Variants of a minibinder against a Txe/YoeB family toxin

The target is a Txe/YoeB family addiction module toxin from Longimicrobium sp., and the binder is a minibinder of 94 residues.

Target sequence: MSSSGSIMTAAKRRADEPATSPAVPKEDRQAIVFSRFRQDLAWWIGSSPRTALRVMRLVEEIVRDPYFGTGKPEGLKHDKLGSWSRRITDSDRLIYLVQGASVYFLAARWHYERR

Starting binder sequence: EEFIVKSLAEFVGMFLTELLSPTGNDEKAEEVEELFKKLESGSGNSKDRKKRERRMREIERLFFKFLDKFEDDEDDSDDDFIEEFLKELKKVLD

Folding the sequences together gives this model.
Amino acid sequence: MSSSGSIMTAAKRRADEPATSPAVPKEDRQAIVFSRFRQDLAWWIGSSPRTALRVMRLVEEIVRDPYFGTGKPEGLKHDKLGSWSRRITDSDRLIYLVQGASVYFLAARWHYERR
Amino acid sequence: EEFIVKSLAEFVGMFLTELLSPTGNDEKAEEVEELFKKLESGSGNSKDRKKRERRMREIERLFFKFLDKFEDDEDDSDDDFIEEFLKELKKVLD
Repeated sequence: MSSSGSIMTAAKRRADEPATSPAVPKEDRQAIVFSRFRQDLAWWIGSSPRTALRVMRLVEEIVRDPYFGTGKPEGLKHDKLGSWSRRITDSDRLIYLVQGASVYFLAARWHYERR
Repeated sequence: EEFIVKSLAEFVGMFLTELLSPTGNDEKAEEVEELFKKLESGSGNSKDRKKRERRMREIERLFFKFLDKFEDDEDDSDDDFIEEFLKELKKVLD
């Protein structure tokens, strides 16, 4: 094995784990906002401004690191496009998709009605 | 029907517009729109683009710094947050 310790360290990580290296400022990721997300955000602004501010904090975290942060980042296995979720409230989720240097913000009032 | 927002600063601008429009603060909402229009309407040369990018990063940093302060200070109202943020935003765009 000619690979050195940094490759061995990388091999210890699972493929779906967030990167643990120091945050390096990257070129800005483009934030692409779906109309559903904008409507959801406007709804939060009218109904719960503090929740709307929580949504904006999640947006900041996701743009900086889409795989690490608050709200329990979770890859959606059902969706093979690689969509992710973050908790906004106990019942509501922020849904986003990472594609290259872009993050697509799909919904900010997604809820799951299963028991 | 997606909207294209190229930076977090533009996302902040969109958020502020939504925040101000339904509350009867139309004058402040127009002010925010005009300020962000000025940021986007600069010439395409590389010097102006670098200036816009730097200002946009400062706006996003300012917004989330105020958000942290607002969450630590539970006595503040949403109107106070907006008023103070707009005051500082004008300084950055000056």

Every structure described here, and every statement that one variant binds better or worse than another, comes from computation and not from an experiment.

The first variant carried two replacements in the binder, Glu18 to Trp and Phe63 to Leu. Predicted binding was reduced, so the starting design remained the running best, the design that each new variant is built from and compared with. In that design, Glu18 on the binder's first helix formed a salt bridge with the target's Arg38 and lay against its Ile45, while Phe63 on the third helix covered the target's Met56. The model found no trustworthy placement for the variant, so its new contacts cannot be read, and neither replacement can be singled out as the cause.

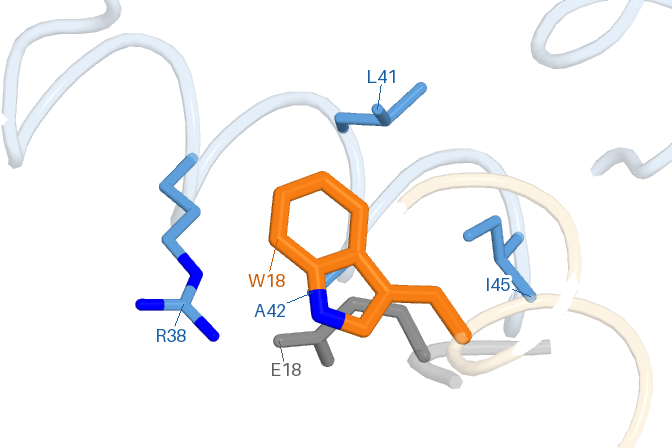
Binder Glu18 to Trp, with the old side chain in gray, the new one in orange, and target residues Arg38, Leu41, Ala42 and Ile45 in blue. Here and below, any dashes link polar atoms that lie close in one sampled model; the text follows the consensus of the predictions, so the two can differ.

The next variant had a single replacement, Pro22 to Lys, near the end of the binder's first helix. The modelled interface improved, and Lys22 was carried forward. Pro22 had made no steady contact with the target. Lys22 lay against Ala42 and Ile45, two nonpolar residues on a target helix. A likely reason is size: lysine has a long, largely hydrocarbon side chain that can cover nonpolar neighbors while its charged end stays near water.

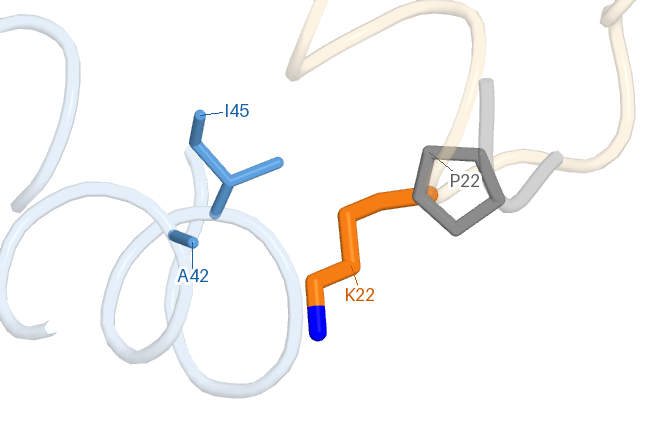
Binder Pro22 to Lys beside target residues Ala42 and Ile45.

Two replacements followed together, Lys22 to Leu and Glu71 to Pro, the second on the binder's third helix. Predicted binding was reduced, and the running best was kept. Leu22 still touched the target's Ile45 but no longer reached Ala42, perhaps because leucine is the shorter side chain. At the other site, Glu71 had formed a salt bridge with the target's Arg57, and Pro71 made no steady contact at all. Both sites lost something, and the pair does not show which loss mattered more.

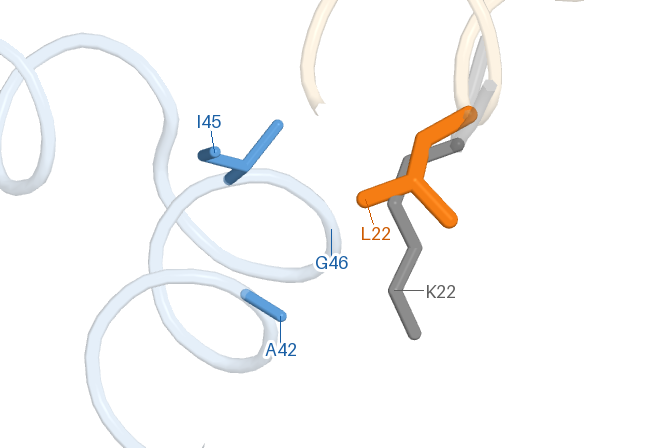
Binder Lys22 to Leu beside target residues Ala42, Ile45 and Gly46.

Met14 to Gly and Phe70 to Asp were then combined, on the binder's first and third helices. The modelled interface deteriorated, so neither was kept. Met14 had rested on the target's Val33 and Arg38; Gly14, with no side chain to offer, touched nothing steadily. Phe70 had covered the target's Arg50 and Leu53, whereas Asp70 had only a marginal contact with Arg50. Binder Phe11 also shifted, gaining Leu41 but losing Ala31 and Phe105. The probable cause is lost nonpolar surface, though the share of each replacement is unknown.

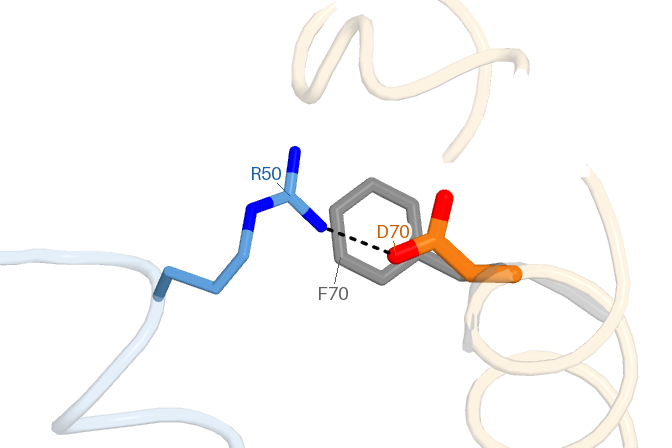
Binder Phe70 to Asp near target residue Arg50, with the old binder laid onto the new pose.

The following variant paired Val5 to Leu, on the binder's first strand, with Asp78 to Ile, on its fourth helix. Predicted binding was improved, and both replacements joined the running best. Leu5 kept what Val5 had: backbone hydrogen bonds with the target's Ala31 and packing against Val33. Ile78 kept the contact with Pro49 and added one with Leu53, which binder Phe81 now touched as well. Exchanging a charged side chain for a nonpolar one probably suits this nonpolar patch, but the two replacements were not tested apart.

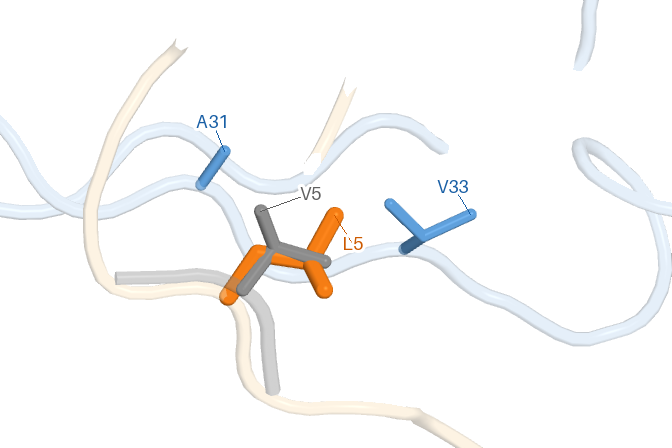
Binder Val5 to Leu beside target residues Ala31 and Val33.

Lys6 to Thr and Ile78 to Glu came next. The modelled interface deteriorated, and the running best stood. Position 6 lies in a binder loop, where lysine and threonine alike made only a fleeting contact with the target's Gln30. More changed at position 78: Glu78 still touched Pro49 and gained a salt bridge with Arg50, but it lost Leu53. The new charge pair may not have repaid the lost nonpolar contact, although the loop replacement cannot be excluded as a contributor.

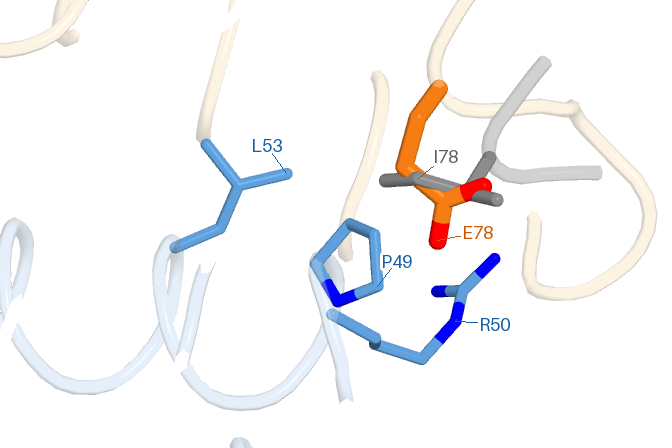
Binder Ile78 to Glu beside target residues Pro49, Arg50 and Leu53.

Another pair was Phe63 to Ser, on the third helix, and Asp76 to Ala, in the loop before the fourth. Predicted binding was reduced, and both were dropped. Phe63 had covered the target's Leu53 and Met56; Ser63 instead formed a hydrogen bond with the target's Glu60. The backbone of Asp76 had been hydrogen-bonded to Arg50, and Ala76 kept only a weak contact there. Serine is small and polar, so it probably could not replace the nonpolar cover of phenylalanine, but the loop change may have added to the loss.

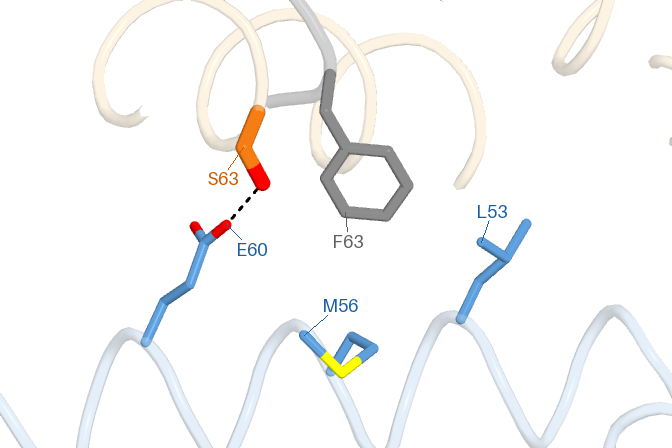
Binder Phe63 to Ser beside target residues Leu53, Met56 and Glu60.

At the start of the binder, Glu1 to Asp was combined with Phe3 to Ile. Predicted binding was essentially unchanged, so the running best was not replaced. Residue 1 kept its backbone hydrogen bonds with the target's Ser35, and residue 3 kept its own with Val33. Ile3 did lose the packing of Phe3 against Arg38, while binder Phe64 gained a contact with Arg57. Backbone pairing does not depend directly on the side chain, which may be why these replacements were tolerated.

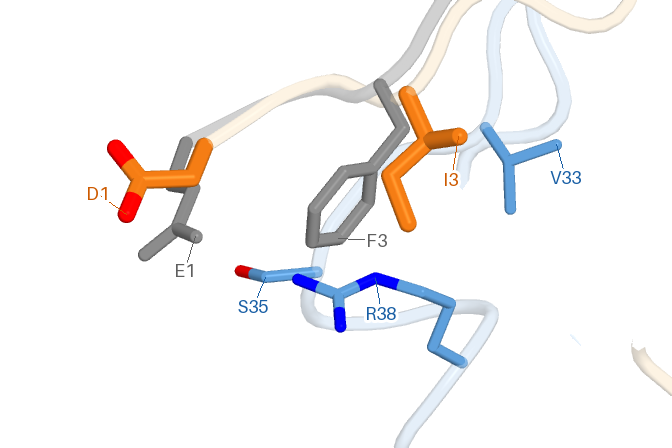
Binder Phe3 to Ile and Glu1 to Asp beside target residues Val33, Ser35 and Arg38.

Met14 to Phe and Glu18 to Leu, both on the binder's first helix, were introduced together. The modelled interface improved, and both were carried forward. Phe14 touched the same target residues as Met14, Val33 and Arg38. In the running best of that moment Glu18 had packed on Ala42 and Ile45, and Leu18 held both and added Leu41. Nonpolar leucine probably matches these nonpolar neighbors better than charged glutamate does, though some of the gain could belong to Phe14.

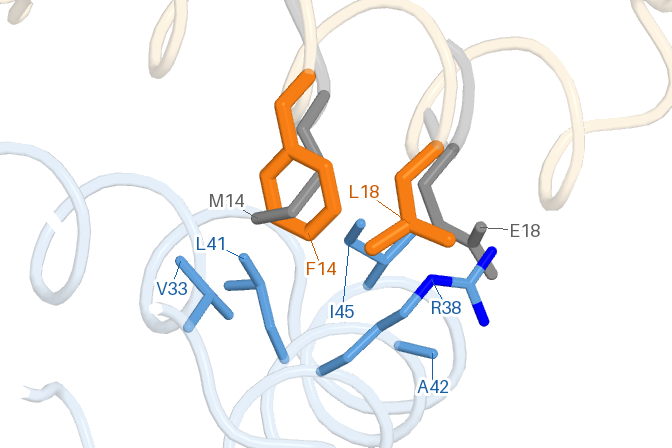
Binder Glu18 to Leu and Met14 to Phe beside target residues Val33, Arg38, Leu41, Ala42 and Ile45.

Phe3 to Ile then returned in new company, with Glu2 to Lys beside it on the first strand. Predicted binding was improved, and the running best took on both. Lys2 packed on the target's Ile32 and Phe34, just as Glu2 had. Ile3 again kept its backbone hydrogen bonds with Val33 and gave up Arg38. No contact was gained, so the listed contacts do not explain the improvement, and the credit cannot be divided between the two.

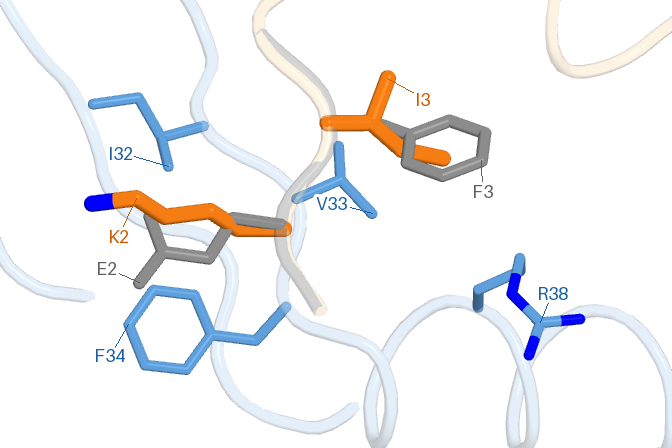
Binder Phe3 to Ile and Glu2 to Lys beside target residues Ile32, Val33, Phe34 and Arg38.

On the third helix, Leu67 to Ile was joined with Glu71 to Arg. Predicted binding stayed about the same, and neither replacement was adopted. Ile67 held the target's Leu53 but lost Arg57. Arg71 gave up the salt bridge of Glu71 and placed a positive charge near the positive Arg57. Meanwhile binder Phe64 gained packing on Met56 and a hydrogen bond from its backbone to Arg57, while Ile78 lost Leu53. The gains at Phe64 may have offset the unfavorable pairing of like charges.

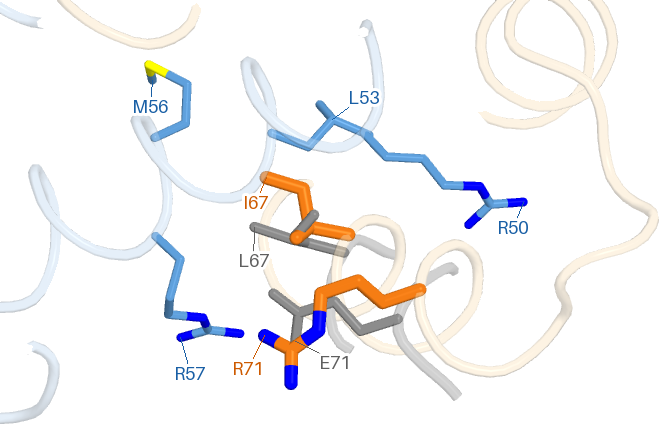
Binder Leu67 to Ile and Glu71 to Arg beside target residues Arg50, Leu53, Met56 and Arg57.

Two aromatic residues changed in the next variant, Phe70 to Met and Phe81 to Tyr. Predicted binding was again level with the running best, which was retained. Met70 kept the backbone hydrogen bond to the target's Arg50 and the packing on Leu53, losing only the packing on Arg50. Tyr81, on the fourth helix, lost the contact Phe81 had made with Leu53. Elsewhere, binder Glu60 gained a salt bridge with the target's Arg64. Methionine is also large and nonpolar, which may be why it could stand in at position 70.

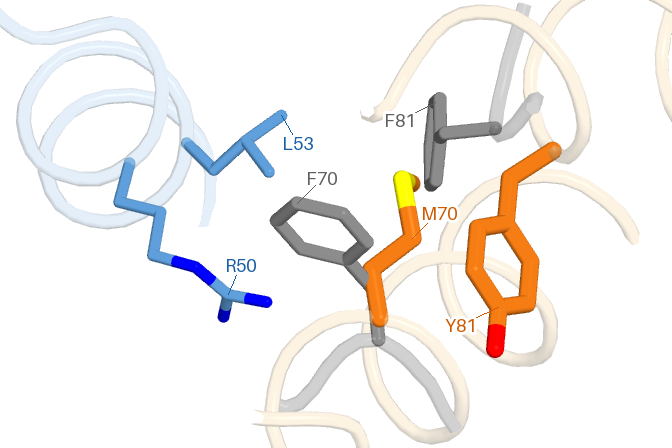
Binder Phe70 to Met and Phe81 to Tyr beside target residues Arg50 and Leu53.

Phe81 to Tyr appeared once more, now with Glu71 to Asp. Predicted binding was unchanged within the model's resolution, and the running best stayed as it was. Asp71 formed a salt bridge with the target's Arg50 in place of Arg57, and Tyr81 again lacked a steady contact. Two salt bridges appeared elsewhere, from binder Arg57 to target Asp28 and from binder Glu60 to target Arg64. Aspartate carries the same negative charge as glutamate, so it could plausibly pair with the neighboring arginine.

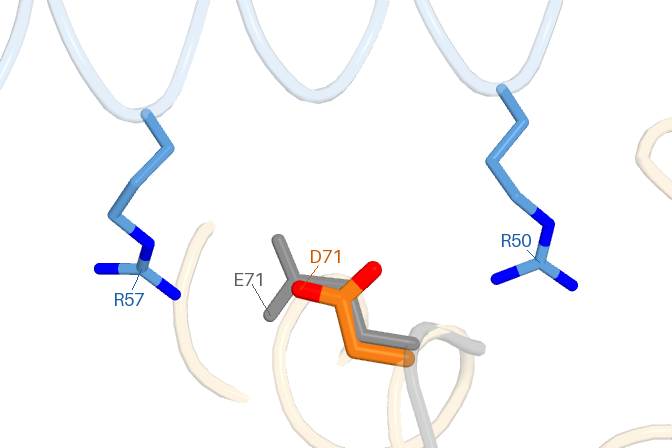
Binder Glu71 to Asp beside target residues Arg50 and Arg57.

Phe63 to Leu was now tried alone. The modelled interface deteriorated, and Phe63 was kept. Leu63 had only a slight contact with the target's Met56, which Phe63 had packed against. Binder Leu67 picked up Met56 and Leu8 picked up Val63, but Phe15 lost Ala52, Phe64 lost Arg57 and Ile78 lost Leu53. Leucine is nonpolar too, so the likelier shortfall is its smaller size and lack of an aromatic ring.

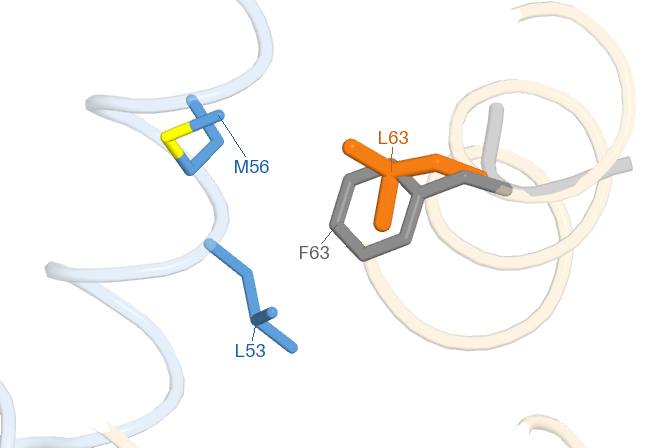
Binder Phe63 to Leu beside target residues Leu53 and Met56.

A further variant combined Glu71 to Lys with Ile78 to Val. Predicted binding was unchanged, and the running best was not updated. Lys71 lost the salt bridge with the target's Arg57 and brushed only lightly against Arg50. Val78 kept Pro49 and Leu53 and added Arg50. Binder Leu8 also gained Val59, Val63 and Arg64, while Phe64 lost Arg57. Valine is nonpolar like isoleucine, which may explain why position 78 accepted it.

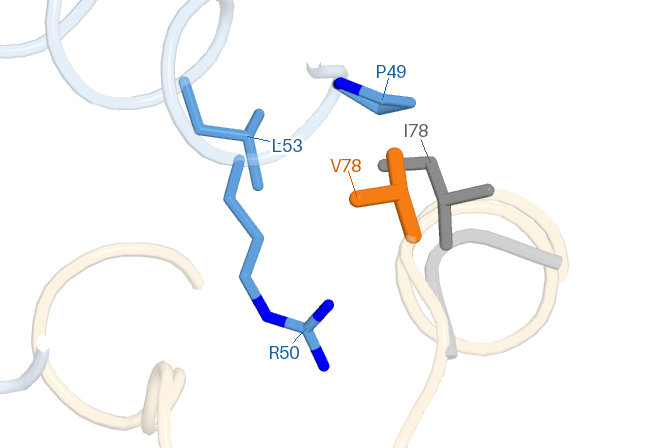
Binder Ile78 to Val beside target residues Pro49, Arg50 and Leu53.

Leu67 to Val and Ile78 to Tyr were tested together. Predicted binding came out much the same, so the running best remained. Val67 held the target's Leu53 but not Arg57. The side chain of Tyr78 formed a hydrogen bond to the backbone of Ile45 and packed on Ile45 and Pro49, at the cost of Leu53. Binder Phe64 gained contacts with Met56 and Arg57, but the Glu71 salt bridge with Arg57 was lost. Gains and losses appear to have roughly cancelled.

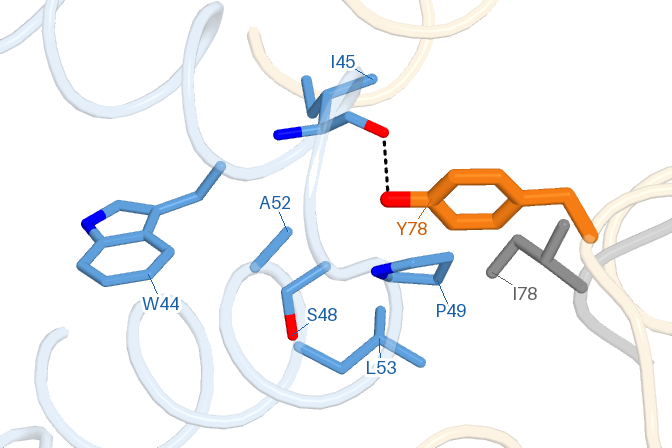
Binder Ile78 to Tyr beside target residues Trp44, Ile45, Ser48, Pro49, Ala52 and Leu53.

Phe11 to Ile, on the first helix, stood alone in its variant. Predicted binding was reduced, and Phe11 was retained. Phe11 had touched six target residues: Ala31, Val33, Phe37, Met56, Val59 and Phe105. Ile11 kept four of them but lost the two aromatic ones, Phe37 and Phe105. Small rearrangements nearby brought both gains and losses. The smaller side chain, with no ring, probably fills this nonpolar site less completely.

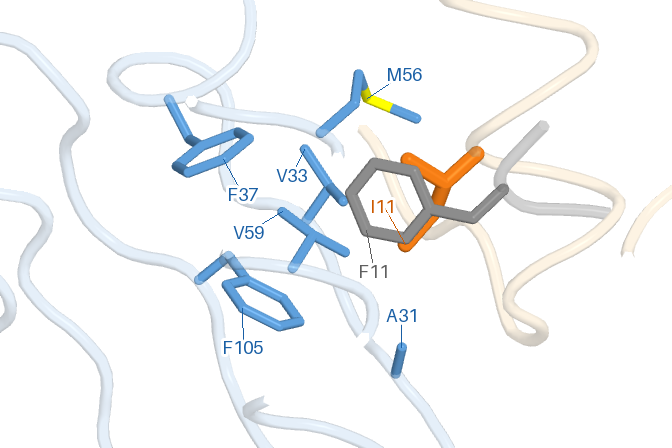
Binder Phe11 to Ile beside target residues Ala31, Val33, Phe37, Met56, Val59 and Phe105.

Leu8 to Phe, also on the first helix, was paired with Glu71 to His. The modelled interface deteriorated, and the running best was left in place. Phe8 kept Leu8's contact with the target's Glu60 and added Met56 and Val59. His71 had no steady contact, so the salt bridge with Arg57 was gone, and Ile78 lost Leu53. Extra contacts at position 8 did not bring a better prediction, and the contacts alone do not settle why.

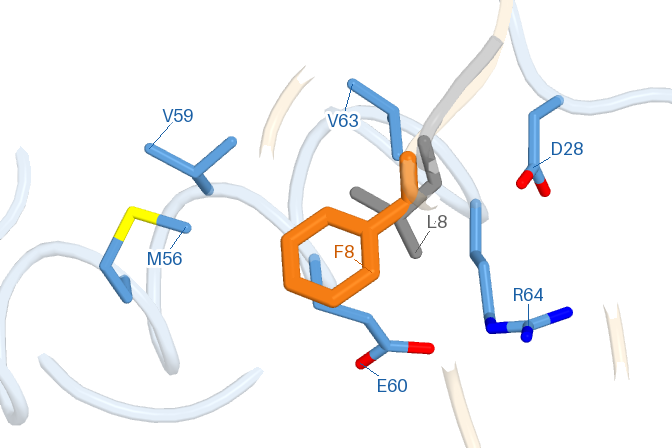
Binder Leu8 to Phe beside target residues Asp28, Met56, Val59, Glu60, Val63 and Arg64.

The best design overall is therefore the one reached with Glu2 to Lys and Phe3 to Ile. It differs from the start by those two replacements plus Val5 to Leu, Met14 to Phe, Glu18 to Leu, Pro22 to Lys and Asp78 to Ile. Its predicted binding is improved by a large margin over the starting design, and its modelled interface is a confident one.

Best binder sequence: EKIILKSLAEFVGFFLTLLLSKTGNDEKAEEVEELFKKLESGSGNSKDRKKRERRMREIERLFFKFLDKFEDDEDDSIDDFIEEFLKELKKVLD

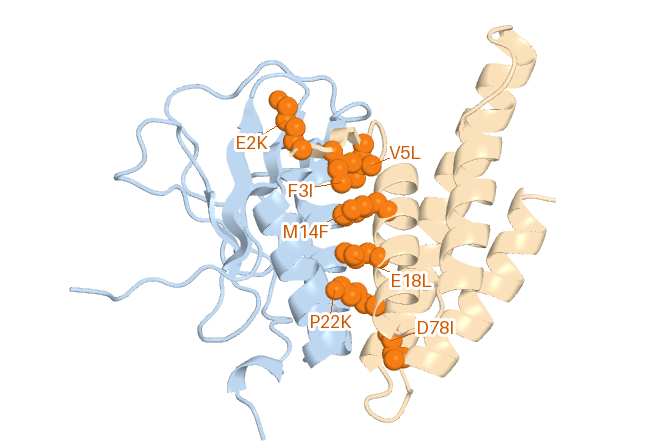
The whole complex, with the target in pale blue, the binder in pale orange, and the side chains that differ from the start as orange spheres.

What the predictions favor for this target is a broad nonpolar face on the binder, framed by backbone hydrogen bonds and a few charges. At its center, Phe11 sits among Val33, Phe37, Met56, Val59 and Phe105 of the target, and isoleucine was a poorer substitute. Phe63 over Met56 also calls for a large aromatic side chain: leucine alone was worse, and serine was worse in a pair. Phe15 covers Leu41, Ile45, Ala52, Leu53 and Met56, but it was never varied.

Along Leu41, Ala42 and Ile45, the predictions favor leucine at position 18 and lysine at 22, with phenylalanine at 14 over Val33 and Arg38. Only the lysine was shown to help by itself. Near Pro49 and Leu53, position 78 wants a nonpolar side chain; valine and tyrosine held level in pairs, while glutamate came with a loss. Position 70 should stay large and nonpolar, since methionine was tolerated and aspartate was not, again in pairs.

The binder's first strand relies on backbone pairing with Ala31 and Val33, which survived every side-chain change tried there. On the target's arginines, Asp68 pairs with Arg57, and the backbones of residues 70, 73, 74 and 76 bond to Arg50. Glu71 also pairs with Arg57, yet that salt bridge looks dispensable: aspartate, lysine and arginine left predictions level, while proline and histidine appeared only in variants that fell.

The things to avoid are shrinking the central aromatic residues, placing a charge or a bare glycine where nonpolar cover is needed, and assuming that more contacts mean better binding, as Leu8 to Phe cautions.